# Swapping residues in a minibinder against a streptococcal integrase

A phenylalanine sits in a loop of a site-specific integrase from Streptococcus, next to a helix carrying several glutamates. This patch is the target of an 80-residue minibinder, whose first two helices lie against it.

Target sequence: MQEIKALVDVLNSREYHQKYADMVLVLSLTGMRYGELTALQLKNIDFQNSRIEITGNYDSVSKIKTLPKTTNSIRTIKVSETVIEAIQRQIVRLSERFQPLSSEDYIFCFERWNQPTTIACFIQILKKYGKQAKIEKNLSSHIFRHSHISFLAESGLPIKSIMDRVGHSNAKMTLEIYSHTTEDMEDKLVNKLDTIF

Starting binder: MVTKESLKNFLRNLLTQAIKSGATSKQFTIIVKLNEKTKNLKDDKKDDKKKMKEIAKIGIKLAKEAGFPVDKEFIEKVTQ

Co-folded model of the target and the binder:
């Protein structure tokens, strides 16, 4: 989490990169996949109740939003005010380029046209500014999801609640992160006990 | 009198209306800034209650200029 905060701070120091800071905030605070983030349309945001309905995945190759095959893949998650504020900032940026805005418009898109930001572009930004934030190698779109799952596990959420929030499609990865996180917490407890005497 | 919850609900509905009906970039910017200013206000502070009333007045004016409907009950709370 601290490395992610440092990355957000670096991206926000650049006037033209604040969209990417907001994308990092949403990914890290929701645990959604990159394709799910780029598939978000304005209609998917419930500003009144601070909820996001995750209804699909954007496929950058075919350039279409794909819907899930089952209703169990659609999920609505409660989000923090930080996430709502990030989306509100992006709406202002969109309104400067696209008039009028539509409920069907993609939120995290290229400013020149309403087409979701490519993962290749996003990864290039992460690599460039990850070095400035002194983050170790292997920045990928999955690091934010990993950090989100670890945070929820450290906060004491049951594995089922974590899976319901981040989606069931990669249960093995989620369980591995959960198990590693809880083992690390136990090791830290044992180490702390060894300092008593 | 205007509460933080009623003001927050009003401003978020205003944003939803702006998305549905269309609004200028300036109008979107004002709505988002009003939401930001509401974030840390508290119902139990006199200065914050005054700020909430000021924010609500700006939002109502924007809604009227944009042609968005405004809940008459909310307007009455602001003018008390």
């Amino acid at each position: 989490m601290q490395e992610i905060k440092a990355l957000v701070d670096v991206l926000n120091s650049r006037e033209y990169h604040q969209k990417y800071a907001d994308m990092v905030l949403v990914l890290s605070l929701t645990g959604m996949r990159y394709g799910e983030l780029t598939a978000l349309q304005l209609k998917n945001i419930d500003f009144q109740n601070s909820r996001i309905e995750i209804t699909g995945n954007y496929d950058s190759v075919s350039k279409i939003k794909t819907l899930p095959k089952t209703t169990n893949s659609i999920r609505t998650i409660k989000v923090s005010e930080t996430v709502i504020e990030a989306i509100q900032r992006q709406i202002v940026r969109l309104s400067e380029r696209f008039q009028p805005l539509s409920s069907e418009d993609y939120i995290f898109c290229f400013e020149r046209w309403n087409q979701p930001t490519t993962i290749a572009c996003f990864i290039q930004i992460l690599k460039k500014y990850g070095k400035q934030a002194k983050i170790e190698k292997n920045l990928s779109s999955h690091i934010f999801r990993h950090s989100h799952i670890s945070f929820l596990a450290e906060s004491g959420l049951p594995i089922k609640s974590i899976m319901d929030r981040v989606g069931h499609s990669n249960a093995k990865m989620t369980l591995e992160i959960y198990s590693h996180t809880t083992e690390d917490m136990e090791d830290k407890l044992v180490n702390k006990l060894d300092t008593i005497f | 009198m205007v509460t933080k919850e009623s003001l927050k609900n009003f401003l978020r509905n205003l944003l939803t209306q702006a998305i549905k009906s269309g609004a200028t970039s300036k109008q979107f910017t004002i709505i988002v800034k009003l939401n930001e200013k509401t974030k840390n206000l508290k119902d139990d502070k006199k200065d914050d209650k005054k700020k909430m009333k000021e924010i609500a007045k700006i939002g109502i004016k924007l809604a009227k200029e944009a042609g968005f409907p405004v809940d008459k009950e909310f307007i009455e709370k602001v003018t008390q």

All structures and outcomes here are computed predictions, untested by experiment. Each step makes one swap in the baseline, the best binder design so far.

## Step 1: Lys8→Gly

Is predicted binding preserved in the Lys8→Gly variant?

Result: No, it is reduced. Lys8, in the binder's first helix, forms a salt bridge with target Glu81. Glycine cannot supply that charge, a likely reason for the loss, though the variant's placement is uncertain.

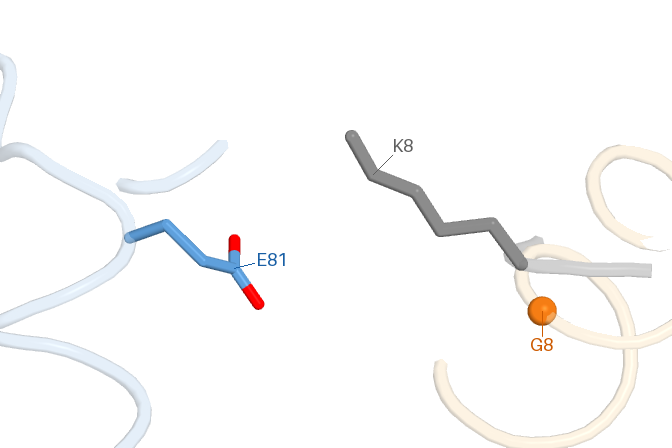
Lys8→Gly near target Glu81, with the old side chain gray, the new one orange and target residues blue. These views use one predicted model apiece and draw its polar contacts as dashes; the description keeps to bonds found in a majority of the models.

## Step 2: Lys39→Gly

Does Lys39→Gly do anything to modelled binding?

Result: Yes, it weakens it. Lys39, in the binder's second helix, rests against target Glu85 and pairs with its charge. Glycine makes no lasting contact, so lysine stays.

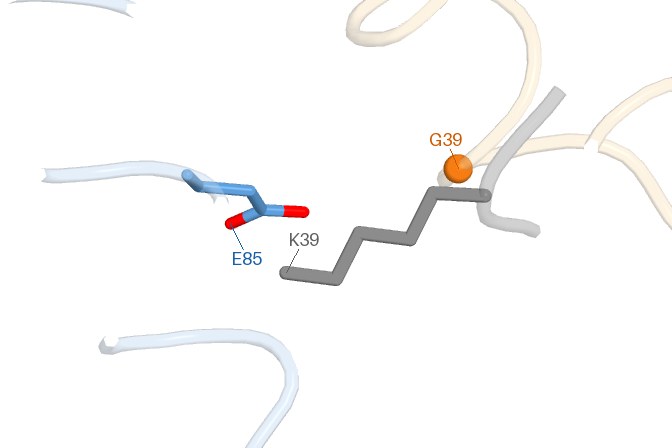
Lys39→Gly beside target Glu85.

## Step 3: Lys39→His

Does Lys39→His reduce the predicted affinity?

Result: Yes, it reduces it. The variant cannot be placed reliably. Histidine, shorter and mostly uncharged at neutral pH, is probably a poor substitute in the salt bridge to target Glu85.

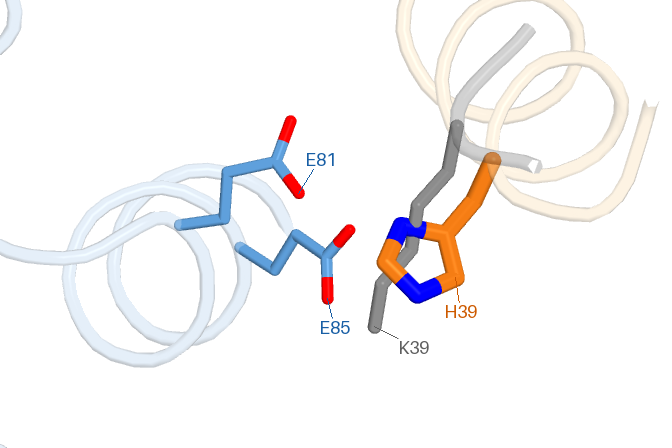
Lys39→His with target Glu81 and Glu85.

## Step 4: Ala23→Gly

Would Ala23→Gly be expected to mature affinity?

Result: Yes, predicted affinity rises, and Gly23 joins the baseline. In this binder loop, alanine only grazes target Gln99 and glycine holds no contact, so contacts do not explain the gain. Glycine may let the loop turn more comfortably.

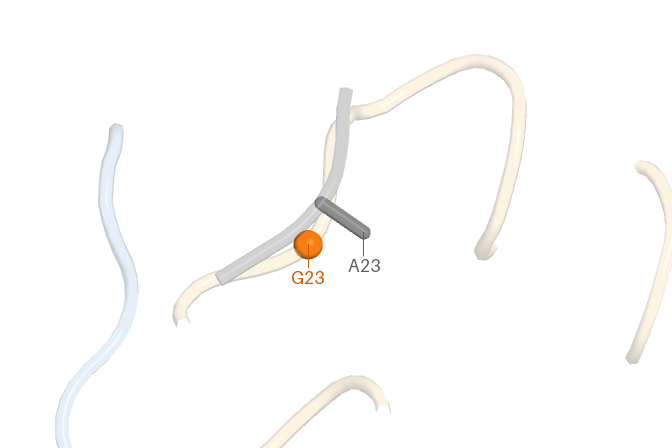
Ala23→Gly, with no target residue close enough to draw.

## Step 5: Asn9→Thr

Does predicted binding hold up with Asn9→Thr?

Result: Yes, it is essentially preserved. Asn9, in the first helix, brushes target Gln48. Threonine gains a backbone hydrogen bond to it, and binder Asn35 settles against target Gln88, but without clear benefit. The baseline keeps Asn9.

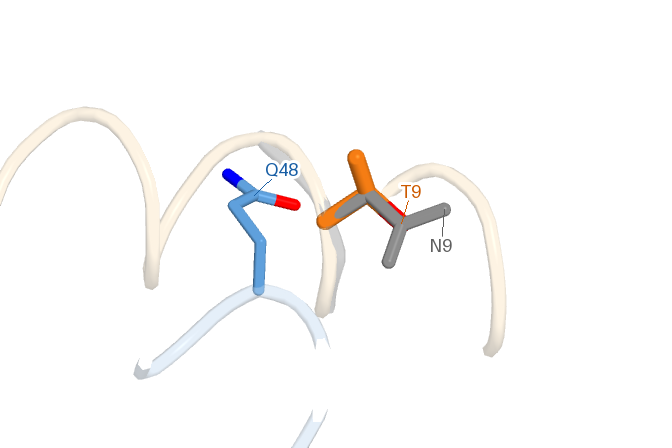
Asn9→Thr beside target Gln48.

## Step 6: Ile19→Arg

Does Ile19→Arg affect computed binding at all?

Result: Yes, it weakens it greatly. Ile19, in the first helix, nestles against target Leu42, Phe47 and Ser103. The arginine variant has no dependable placement; a long, charged side chain probably suits this largely hydrophobic patch badly.

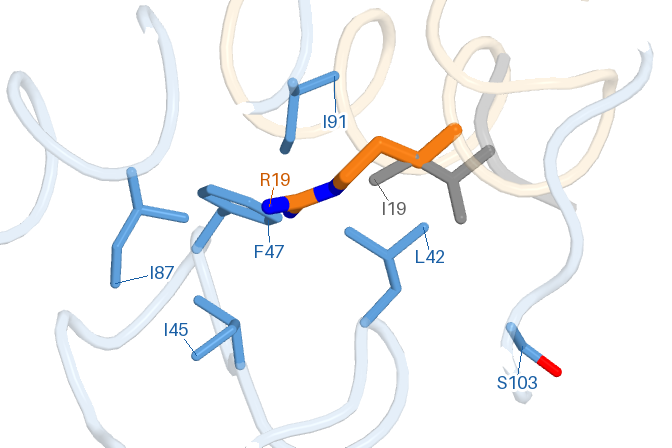
Ile19→Arg laid onto the earlier design's pose, among target residues including Leu42, Phe47 and Ser103.

## Step 7: Gly22→Ser

Does Gly22→Ser lower the expected affinity?

Result: No, it leaves it about as is. Gly22, in the binder loop, lightly touches target Pro100 and Leu101. Serine hydrogen-bonds to the Leu101 backbone, perhaps merely replacing a bond to water. Gly22 stays.

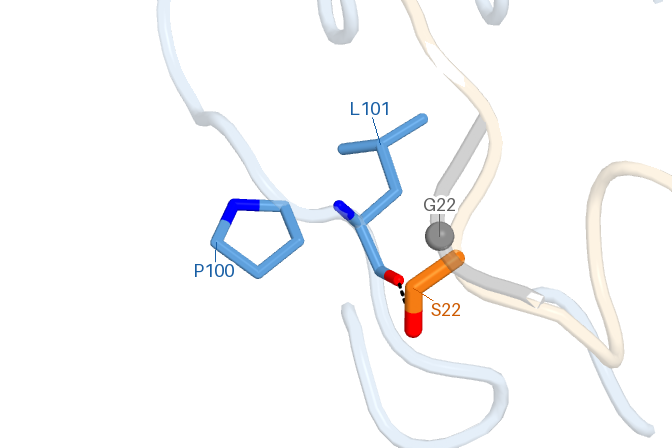
Gly22→Ser with target Pro100 and Leu101.

## Step 8: Lys8→Arg

Would Lys8→Arg count as affinity-maturing in the predictions?

Result: No, predicted affinity stays flat, and Lys8 remains. Arginine keeps the salt bridge to target Glu81. Together with the glycine result, this suggests that positive charge matters more here than exact shape.

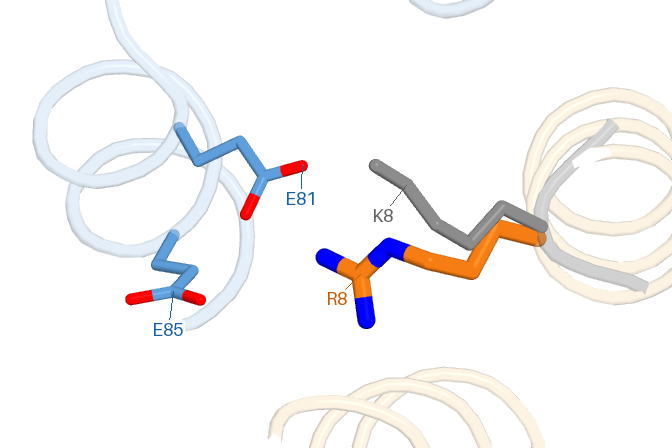
Lys8→Arg with target Glu81 and Glu85.

## Step 9: Gly22→Leu

Is modelled binding preserved with Gly22→Leu?

Result: No, it is sharply reduced, and the variant's position on the target is unclear. Since glycine and serine are both tolerated beside target Pro100 and Leu101, leucine may simply be too bulky.

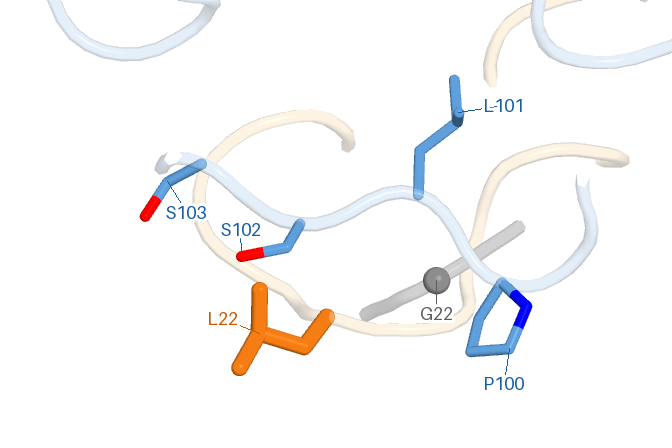
Gly22→Leu beside target Pro100, Leu101, Ser102 and Ser103.

## Step 10: Arg12→Ser

Does Arg12→Ser do anything to predicted binding?

Result: Yes, it strengthens it, and Ser12 enters the baseline. From the first helix, both residues touch target Phe47 and hydrogen-bond to its backbone. Serine loses arginine's bond to target Ser50 but adds contact with target Gln48. The smaller side chain may fit this target loop more easily.

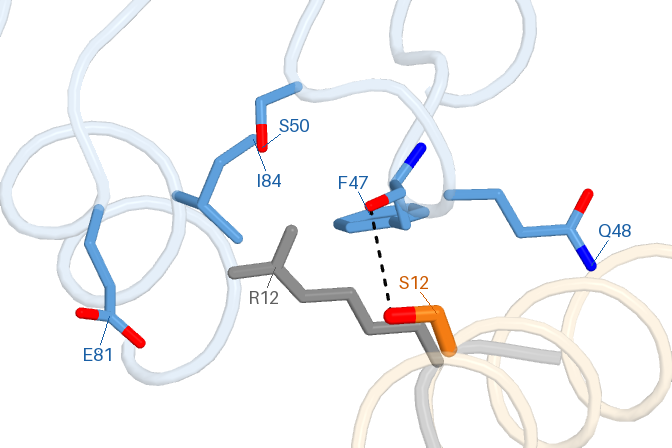
Arg12→Ser among target residues including Phe47, Gln48 and Ser50.

## Step 11: Phe28→Leu

Does Phe28→Leu reduce the computed affinity?

Result: Yes, by a large margin. Phe28, in the second helix, spans target Ile91, Ser95 and Leu101, while leucine reaches only Leu101. A new hydrogen bond from binder Ser25 to target Ser95 does not compensate. The ring's breadth seems to matter.

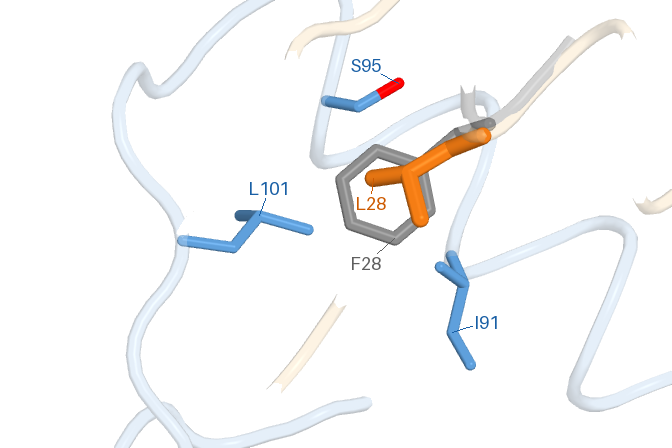
Phe28→Leu with target Ile91, Ser95 and Leu101.

## Step 12: Ser12→Trp

Would Ser12→Trp be predicted to mature affinity?

Result: No, it erodes predicted affinity severely. Serine fits against target Phe47 and Gln48, whereas no trustworthy arrangement emerges with tryptophan. Crowding is a plausible cause, consistent with serine also outperforming arginine.

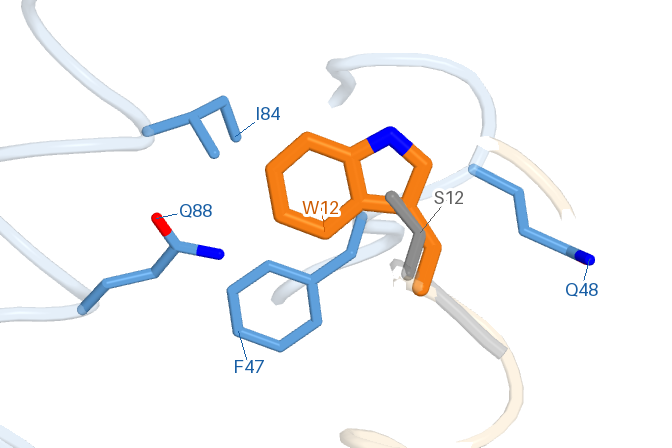
Ser12→Trp with target Phe47, Gln48, Ile84 and Gln88.

## Step 13: Lys39→His

Is predicted binding preserved with Lys39→His, now that the baseline carries Gly23 and Ser12?

Result: No, it is again reduced. Histidine touches target Glu81 and hydrogen-bonds to both Glu81 and Glu85, while binder Asn35 gains a hydrogen bond to target Gln88. These apparently cannot replace lysine's salt bridge to Glu85.

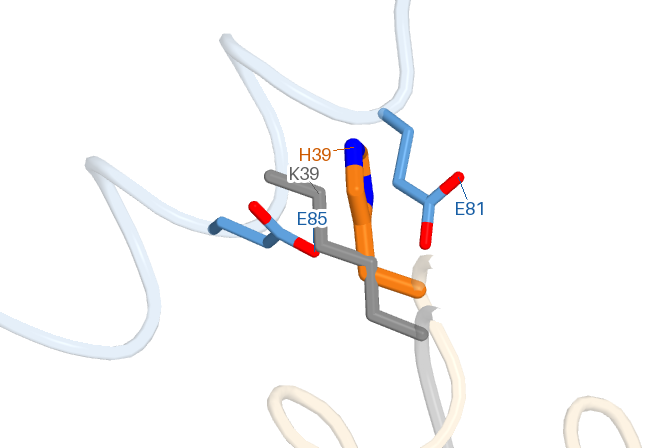
Lys39→His beside target Glu81 and Glu85.

## Step 14: Ser25→Ala

Does Ser25→Ala change modelled binding at all?

Result: Yes, it weakens it. Ser25, in the second helix, lies against target Ser95. Alanine keeps that contact and adds target Glu96, so the contacts leave the loss unexplained. A polar side chain may be preferred here.

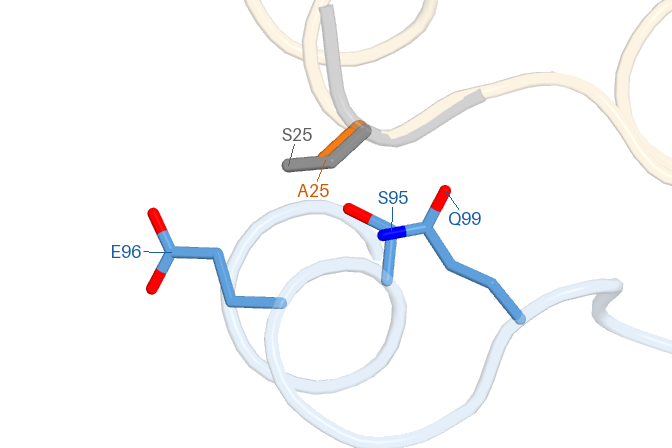
Ser25→Ala with target Ser95, Glu96 and Gln99.

## Step 15: Leu15→Asn

Does Leu15→Asn lower the predicted affinity?

Result: Yes, steeply. Leu15, in the first helix, meets target Phe47, Gln88 and Ile91; asparagine retains only Phe47. Lost hydrophobic packing is the likely cause. New contacts from binder Ser25 and Phe28, to target Glu96 and Val92 respectively, do not make up for it.

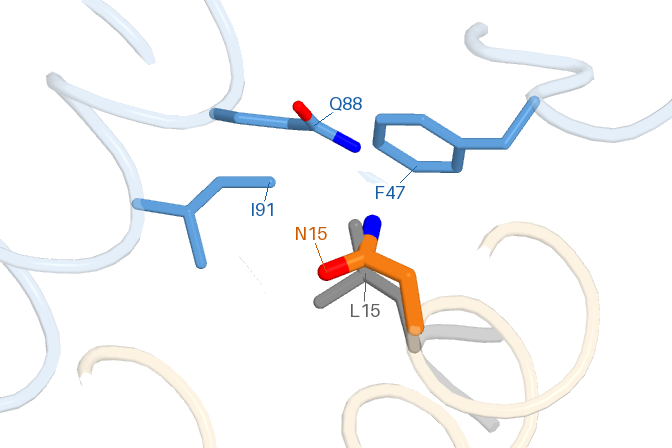
Leu15→Asn with target Phe47, Gln88 and Ile91.

## Step 16: Gly23→Ala

Would Gly23→Ala be expected to mature affinity?

Result: No, it erodes predicted affinity, in agreement with step 4. Glycine now just skims target Gln99, and alanine has no stable contact, although binder Ser25 gains one with target Glu96. Loop geometry again seems the likelier explanation, and Gly23 stays.

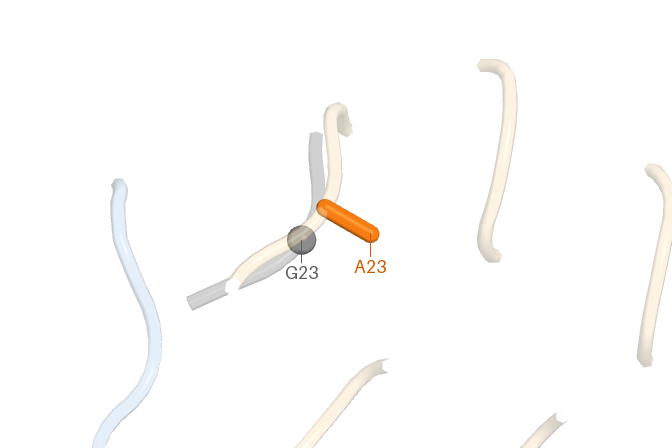
Gly23→Ala, with no target residue near enough to show.

## Step 17: Ser25→His

Is predicted binding preserved in the Ser25→His variant?

Result: It is preserved and improved, and His25 joins the baseline. Where serine touches only target Ser95, histidine lies against target Val92, Ser95 and Glu96. It hydrogen-bonds to Ser95 and the backbones of Val92 and Glu96, and makes a backbone hydrogen bond to target Gln99. Its polar ring probably offers reach that serine lacks and side-chain bonding that alanine cannot provide.

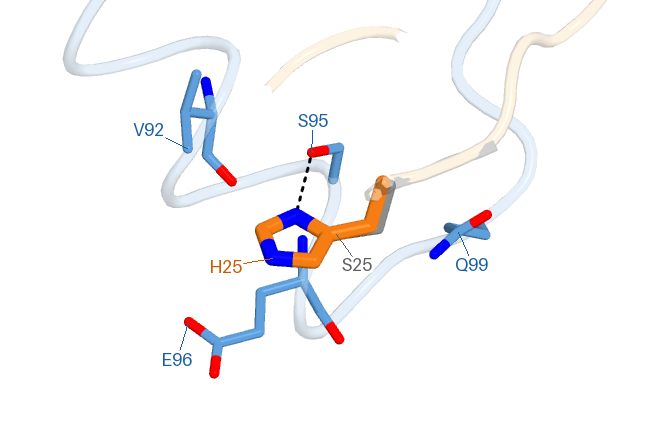
Ser25→His with target Val92, Ser95, Glu96 and Gln99.

## Arg12→Ser, Ala23→Gly and Ser25→His together

The best design carries these three swaps and is predicted to bind far better than the start, with a confidently modelled interface.

Final binder: MVTKESLKNFLSNLLTQAIKSGGTHKQFTIIVKLNEKTKNLKDDKKDDKKKMKEIAKIGIKLAKEAGFPVDKEFIEKVTQ

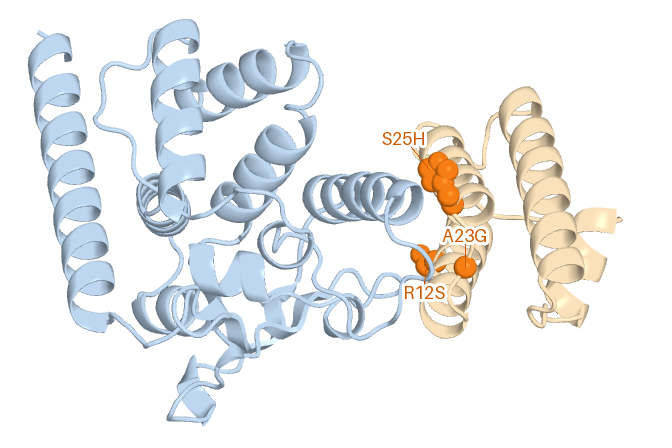
The final complex, with the target pale blue, the binder pale orange and the side chains that differ from the start as orange spheres.

## What this target wants from a binder

The predictions favor a hydrophobic center, with binder Leu15 and Ile19 against target Phe47, and the broad ring of binder Phe28 across target Ile91, Ser95 and Leu101. Binder Val32 also meets target Gln88 and Val92, but no step tests it.

Around that center, they favor positive charges facing target Glu81 and Glu85: lysine or arginine at binder position 8, and lysine at 39. They also favor a small serine at 12, glycine in the loop at 23 and a hydrogen-bonding histidine at 25.

They argue against removing either positive charge, putting asparagine at 15 or arginine at 19, shrinking Phe28 to leucine, or placing bulky residues at 12 or 22. Extra contacts alone, as steps 5, 7 and 14 show, do not ensure stronger predicted binding.